Side-chain changes in a minibinder against Entamoeba peptidyl-tRNA hydrolase

A glutamate near the end of a helix, with a leucine next to it, marked the site on Entamoeba peptidyl-tRNA hydrolase that this 79-residue helical minibinder was modelled against. All structures and changes in binding described here were computed, and none was confirmed by experiment.

Target sequence: MEYKMVLCVRNDIPMSIGKKCSQCAHAAIGCFQKAMEISPECIIEWENQGAKKVVVKIEDVKEFEVMKQTYEELGILYYEVVDAGRTEINPGTITVLGVGPGPTVLIDVVTGDKHLL

Starting binder: NEEREEELRRLRKELREAMQRLFEKLQKKEPISEEEIRVLQRLVEKMKKHSPDPTSKKTVKILKKAIKKLKELLKEEQQ

Co-folded model of the target and the binder:
């Protein structure tokens, strides 16, 4: 069974390419650290498969609320990256939602219709 | 209102626990039973009845899609 991590980047707020990259890195590290505590078996399998990561774009922050609630109820871990306010965006803004690592088939039910960044 | 919210919390907990058991089976490459799929379907239908806000209604629609995917995996394993 395939495992992956998905990094859902807000495309409705101003972020430079470099900022998007750094926020994705925060999300990947956050997901990894959380999964090591909660689901170490998922990390082992995901890494054995090559640690696949996919980056998608989100056009509306309201999508994050549905995604978080759905993943919570499916038991799929996620990690929110919150900007510290060093940019032109408001402090406390959620910039990336990291999802997984976890089973691709379940992760894709929520993110499968999102476009690649 | 409080009764509806408490029931929804109970159903969400039951769903998470059922999904956890299913993930453990998937990790161990154990088969998923039709009974386990029926349990998930019943839980989501009950959640639909207790979901008053737009976010919860959208979540239920997505959960139904997730259960459909799991049912498809069961059919593939039978072949």
């Amino acid at each position: 069974m395939e495992y992956k991590m998905v990094l859902c980047v807000r495309n409705d707020i101003p972020m430079s390419i470099g900022k998007k990259c750094s926020q994705c890195a925060h999300a990947a590290i956050g997901c990894f650290q959380k999964a090591m505590e909660i689901s170490p078996e998922c990390i082992i399998e995901w890494e054995n498969q090559g640690a696949k990561k996919v980056v998608v774009k989100i056009e509306d922050v309201k999508e994050f609320e549905v995604m978080k609630q759905t993943y919570e109820e499916l038991g799929i871990l996620y990690y929110e990256v919150v900007d510290a306010g060093r940019t032109e965006i408001n402090p406390g803004t959620i910039t990336v939602l990291g999802v997984g690592p976890g089973p691709t088939v379940l992760i894709d039910v929520v993110t499968g219709d999102k476009h690649l960044l | 209102n409080e009764e509806r919210e408490e029931e929804l919390r109970r159903l969400r907990k039951e769903l998470r626990e059922a999904m956890q058991r299913l993930f453990e089976k998937l990790q161990k490459k154990e088969p998923i039973s039709e009974e386990e799929i029926r349990v998930l379907q019943r839980l989501v239908e009950k959640m639909k009845k207790h979901s008053p806000d737009p976010t919860s209604k959208k979540t239920v629609k997505i959960l139904k899609k997730a259960i459909k995917k799991l049912k498809e995996l069961l059919k593939e394993e039978q072949q």

That glutamate, Glu73, lay against the binder's first and third helices, as did the target's Leu74. The first helix continued toward the target's Ile76, Pro103 and Met1, while the third ran past its Val66, Thr70 and Val109. Each step mutated the current lead and was compared with it.

The first step changed the binder's Ser51, a loop residue with no lasting target contact, to Ala. Predicted affinity was essentially unchanged, and the lead stayed. Alanine did not engage the target either, so the lost hydroxyl probably mattered little.

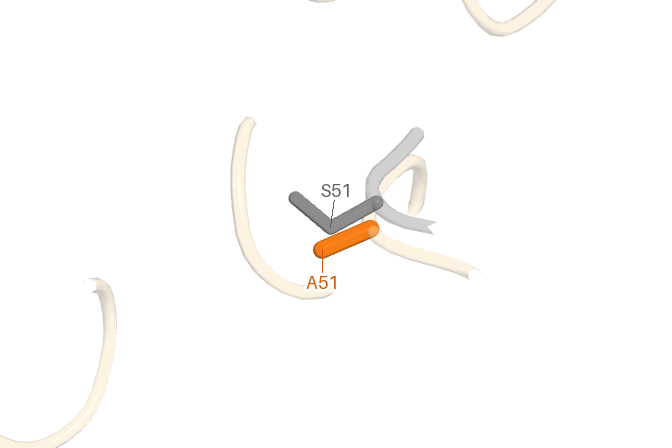
Ser51 to Ala, with no target residue near enough to draw; close-ups show old side chains in gray, new ones in orange and target residues in blue. Dashes in these pictures mark polar contacts in a single prediction; the description keeps to bonds found in a majority of the models.

Next, binder Thr59, which rested on the target's Gln69 and Thr70 from the third helix, became Val. This design was predicted to bind more tightly and became the current lead. Valine kept those neighbors and added target Val66, while binder Arg16 formed a salt bridge with Glu73. Replacing a hydroxyl with a methyl preserves the shape, and probably suited the partly nonpolar surface.

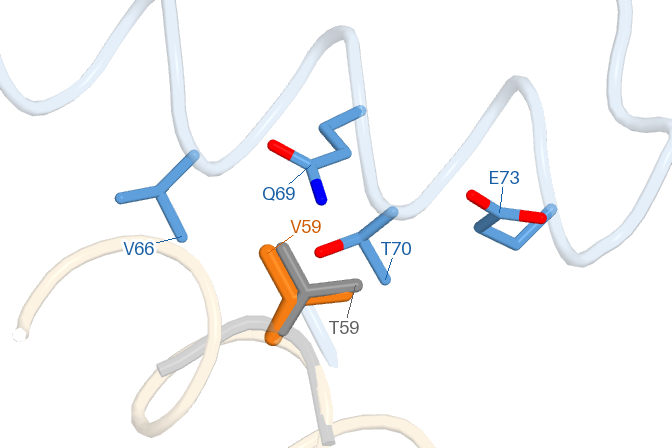
Thr59 to Val, beside target Val66, Gln69, Thr70 and Glu73.

The new Val59, lying against target Val66, Gln69 and Thr70, was then changed to Leu. The result was expected to be a much weaker binder, and valine was retained. Leucine lost the Val66 contact. With both smaller residues faring better, the position appeared to need a compact side chain.

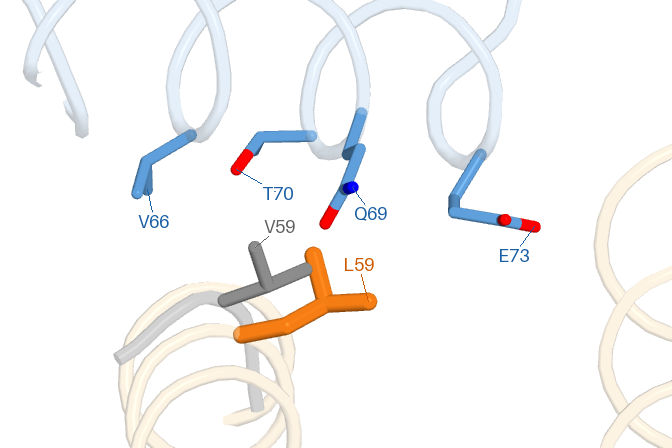
Val59 to Leu, with target Val66, Gln69, Thr70 and Glu73.

Binder Ala66 to Met lengthened a third-helix residue that touched the target's Leu74 and Val109. Predicted affinity was lower, so the mutation was dropped. Methionine touched the same residues, but the Arg16 salt bridge to Glu73 disappeared, as did binder Leu70's contact with target Leu106. The extra bulk may have disturbed a close fit.

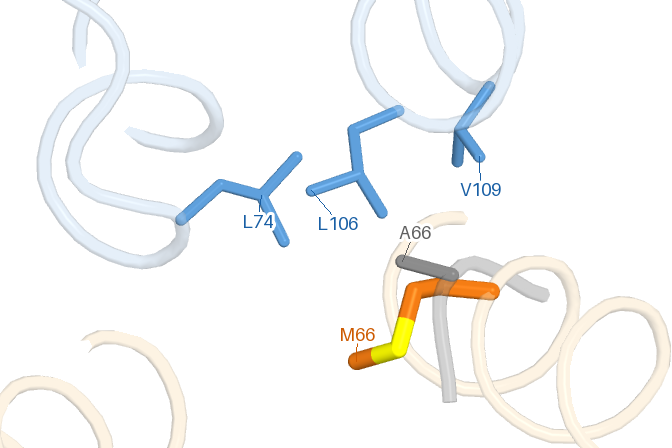
Ala66 to Met, near target Leu74, Leu106 and Val109.

In the first helix, binder Met19 leaned on target Leu74 and was replaced with Gln. By the model, this variant was far less likely to bind, and it was set aside. Glutamine stayed against Leu74 and hydrogen-bonded to its backbone, but binder Ala66 lost touch with that leucine. The bond probably could not repay the cost of placing an amide in nonpolar surroundings.

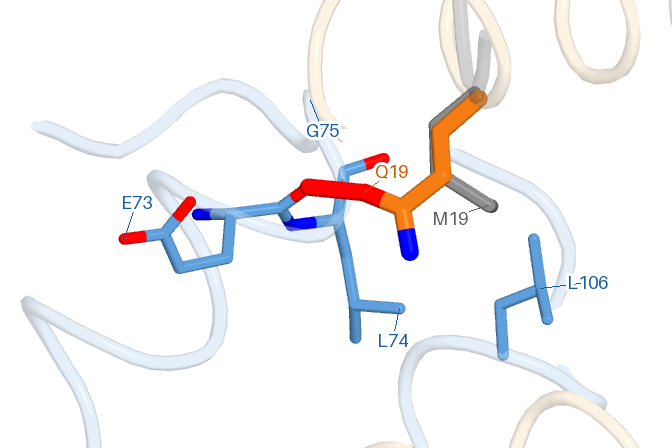
Met19 to Gln, with target Glu73, Leu74, Gly75 and Leu106.

Binder Arg12, a first-helix residue that lay against target Glu73 and formed a salt bridge with it, was mutated to Thr. The designs were about level by the score, and arginine stayed. Threonine still touched Glu73, without the charge pairing. That bridge seemed dispensable, perhaps because Arg16 also paired with the glutamate.

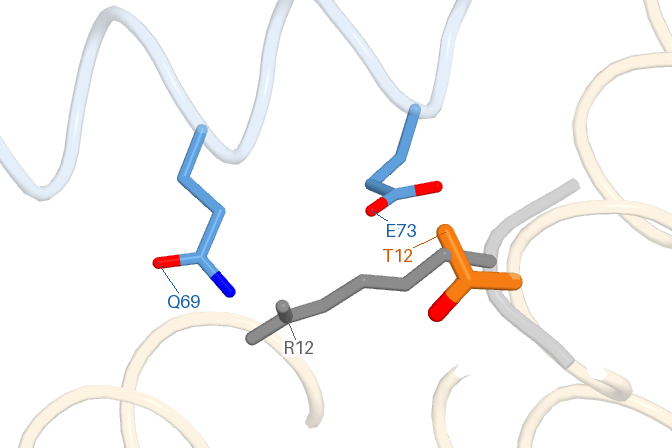
Arg12 to Thr, shown with target Gln69 and Glu73.

The following step took binder Leu63, which covered target Glu73 and Leu74 from the third helix, to Lys. Predicted binding was much weaker, and the lead was unchanged. Lysine made a salt bridge to Glu73 but gave up the leucine's packing, and binder Arg16 lost its contacts with Glu72 and Glu73. The new charge apparently displaced an existing partner while removing useful nonpolar contact.

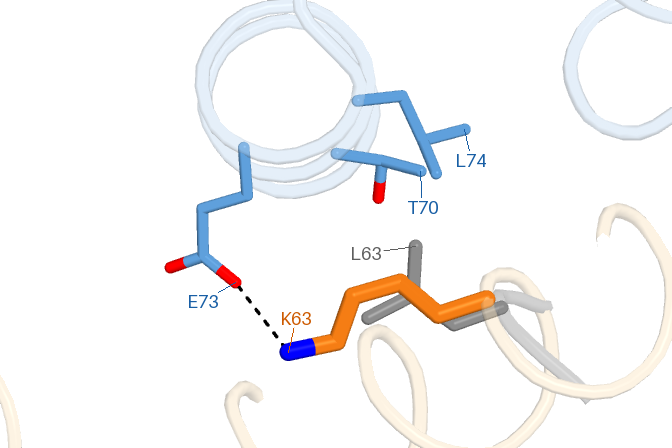
Leu63 to Lys, next to target Thr70, Glu73 and Leu74.

Binder Met19, still in contact with target Leu74, was next changed to Leu. This variant was inferior by the score and was not kept. Leucine also met Leu74, though binder Arg16 no longer lay against Glu72. Taken with the larger penalty for glutamine, this suggested a preference for a side chain both nonpolar and unbranched.

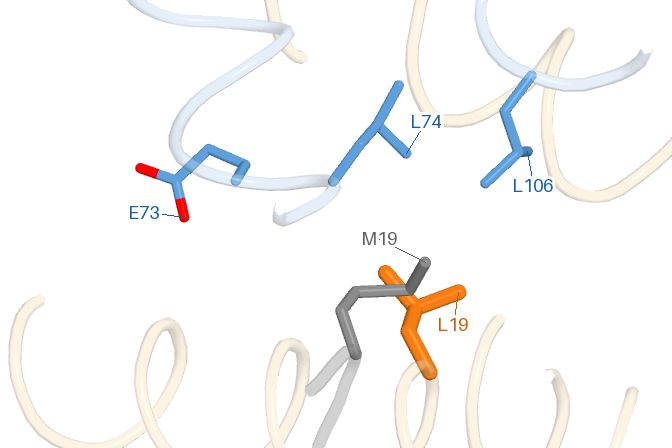
Met19 to Leu, with target Glu73, Leu74 and Leu106.

The binder's own Leu74, in the third helix and without a persistent target contact, became Trp. The model found it about as likely to bind, leaving the lead in place. The ring likewise found no partner, which probably explains the indifference.

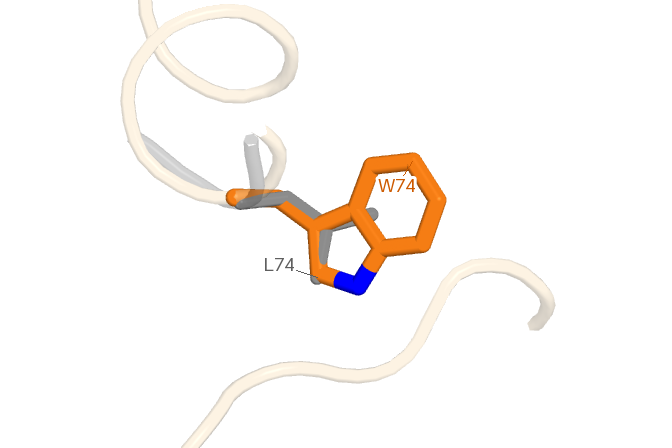
Binder Leu74 to Trp, with no target residue close enough to show.

Binder Ile62 to Leu altered a third-helix residue that sat against target Thr70, Val109 and Val110. Predicted affinity was higher, and this became the current lead. Leucine kept Thr70 and Val109 but lost Val110, so the contacts did not explain the gain. Its greater tendency to form helices may have contributed.

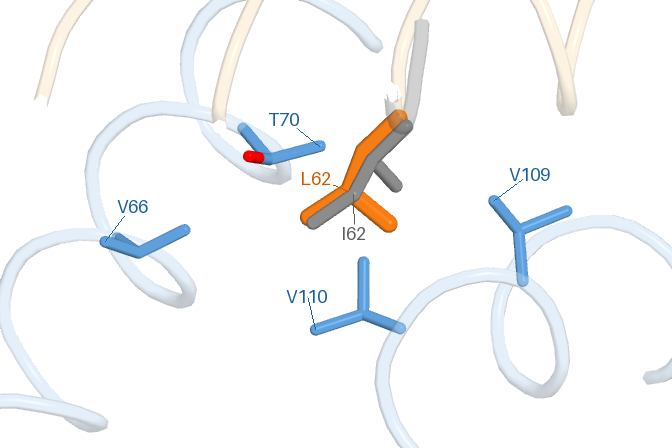
Ile62 to Leu, among target Val66, Thr70, Val109 and Val110.

In the first helix, binder Leu15 only grazed target Glu73 and was mutated to Trp. The design was expected to be a stronger binder and was carried forward. Tryptophan lay against Glu73 and hydrogen-bonded to its backbone. Elsewhere, binder Phe23 shifted from target Leu74 and Gly75 toward Cys42, binder Lys69 reached Val105, and Val59 left Thr70. The indole probably helped by spanning a gap and offering its NH to a backbone carbonyl.

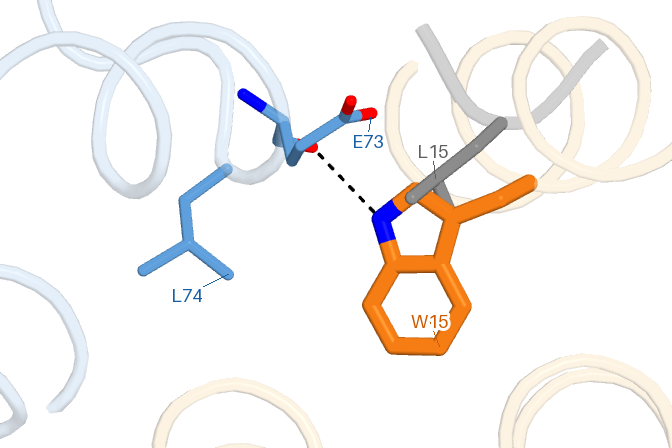
Leu15 to Trp, beside target Glu73 and Leu74.

Further along that helix, binder Leu26 touched target Met1 and was changed to Met. Predicted affinity barely moved, so leucine remained. Methionine kept Met1 and also reached target Leu106, suggesting that either nonpolar chain could serve here.

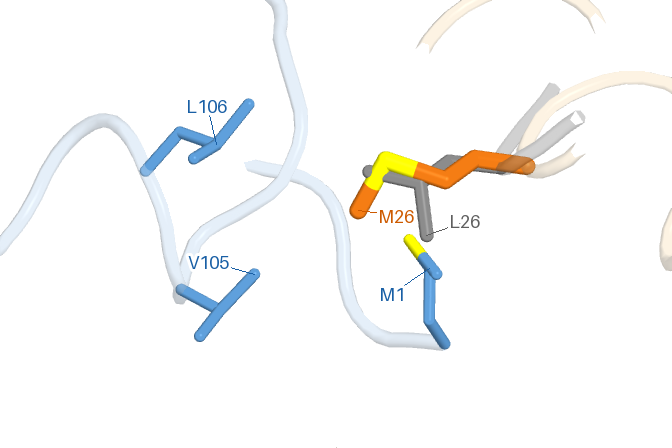
Leu26 to Met, near target Met1, Val105 and Leu106.

One step combined the binder mutations Arg21 to Lys, Phe23 to Leu, Lys29 to Gly and Val44 to Ala. Phe23 had rested on target Cys42, Ile76, Pro103 and Leu106, and Lys29, in a loop, had formed a salt bridge with Glu45; the others had no regular target contact. The combination was comparable by the score and was not adopted. Leu23 touched only Gly75, the bridge vanished, and positions 21 and 44 stayed clear of the target. The contacts did not explain why these losses were tolerated, and opposing effects could have been hidden.

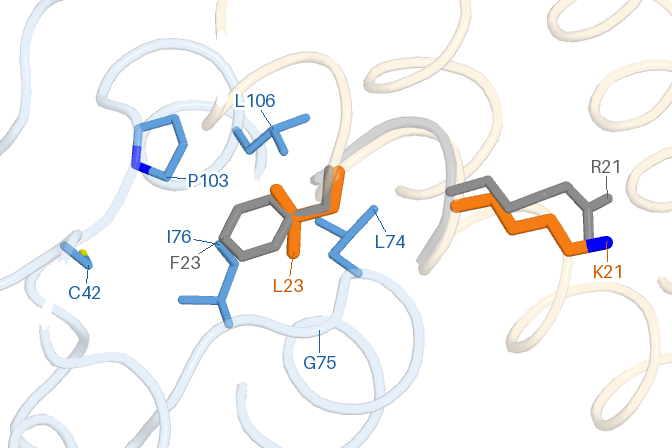
Phe23 to Leu and Arg21 to Lys, with target Cys42, Leu74, Gly75, Ile76, Pro103 and Leu106.

Binder Lys65, which lay against target Val109 from the third helix and hydrogen-bonded to its backbone, became His. It was predicted to bind about as tightly, and the lead stood. Histidine kept the packing without the hydrogen bond, implying that the bond contributed little.

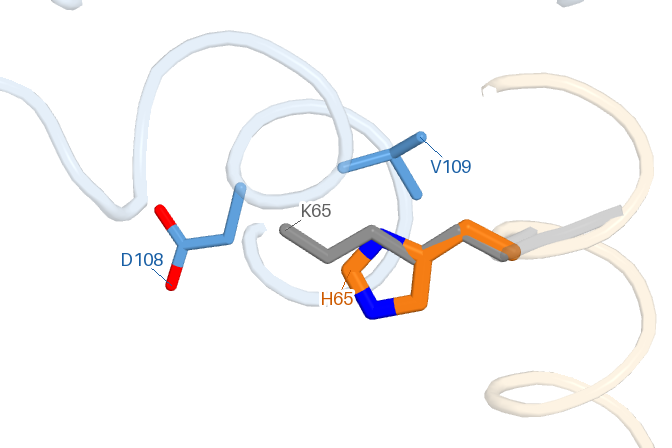
Lys65 to His, with target Asp108 and Val109.

Another step joined the binder mutations Arg12 to Lys, Gln27 to Ile, His50 to Val and Pro52 to Thr. Arg12 had formed a salt bridge with target Glu73, and Gln27, in the first helix, had brushed Tyr3, Ser39, Glu41 and Cys42. His50 and Pro52 had no sustained target contact. By the model, this design was more likely to bind, and it became the current lead. Lys12 touched Glu73 without a bridge, Ile27 settled against Glu41 and Cys42, and Val50 and Thr52 remained off the interface. Firmer packing at position 27 was a plausible cause, but no mutation was tested alone.

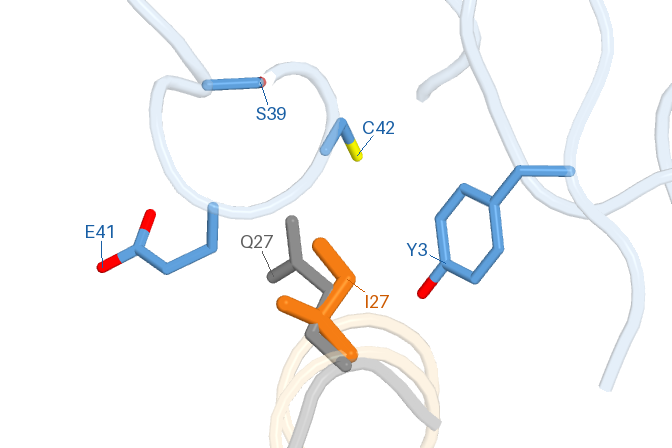
Gln27 to Ile, near target Tyr3, Ser39, Glu41 and Cys42.

Binder Arg16, which lay against target Glu73 and formed salt bridges with it and Glu72, was changed to Lys. Predicted affinity was similar, and arginine was retained. Lysine kept the packing on Glu73 but neither bridge, while binder Lys28 came to touch Glu41. These pairings may have added little, as is common for salt bridges near solvent.

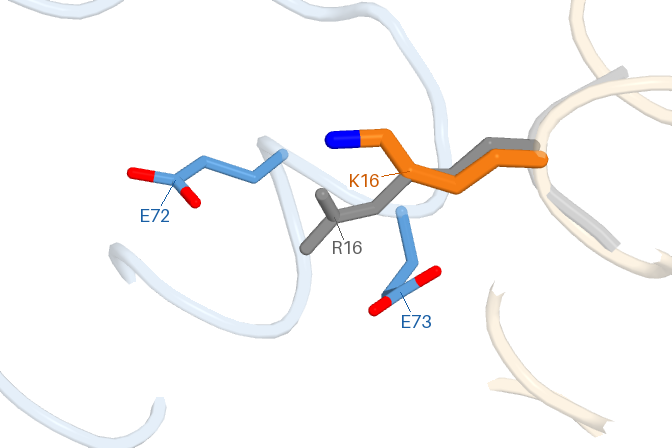
Arg16 to Lys, with target Glu72 and Glu73.

The best design overall carried Arg12 to Lys, Leu15 to Trp, Gln27 to Ile, His50 to Val, Pro52 to Thr, Thr59 to Val and Ile62 to Leu. It was predicted to bind far more tightly than the starting binder, and its interface was modelled with confidence.

Final binder: NEEREEELRRLKKEWREAMQRLFEKLIKKEPISEEEIRVLQRLVEKMKKVSTDPTSKKVVKLLKKAIKKLKELLKEEQQ

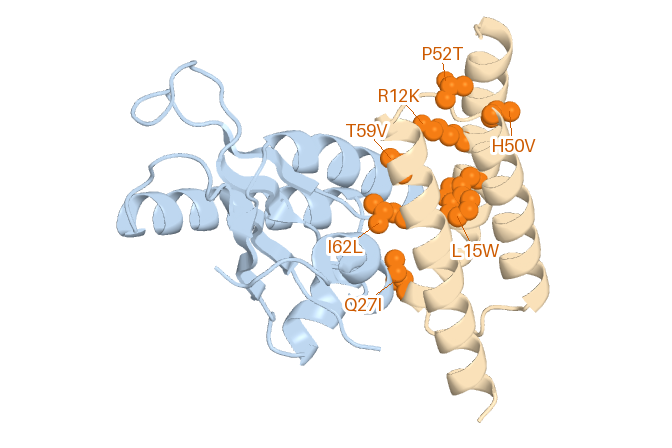
The final complex, with the target in pale blue, the binder in pale orange and side chains that differ from the start as orange spheres.

For this target, the predictions favored close nonpolar packing around its Glu73 and Leu74. On the binder, that meant methionine at 19, leucine at 63, a small alanine at 66, and tryptophan at 15 to reach the Glu73 backbone. They also favored leucine at 62, against target Thr70 and Val109, and a compact valine at 59, although that valine had no steady contact in the final model. Binder Phe23, Leu26 and Ile27 extended the interface over target Ile76, Pro103, Met1 and Cys42, but the need for those exact side chains was not established. Individual salt bridges from positions 12 and 16, and the hydrogen bond from 65, appeared optional. The changes to avoid, by the model, were glutamine at 19 and lysine at 63, despite the polar bonds they made, along with leucine at 19 and longer side chains at 59 and 66.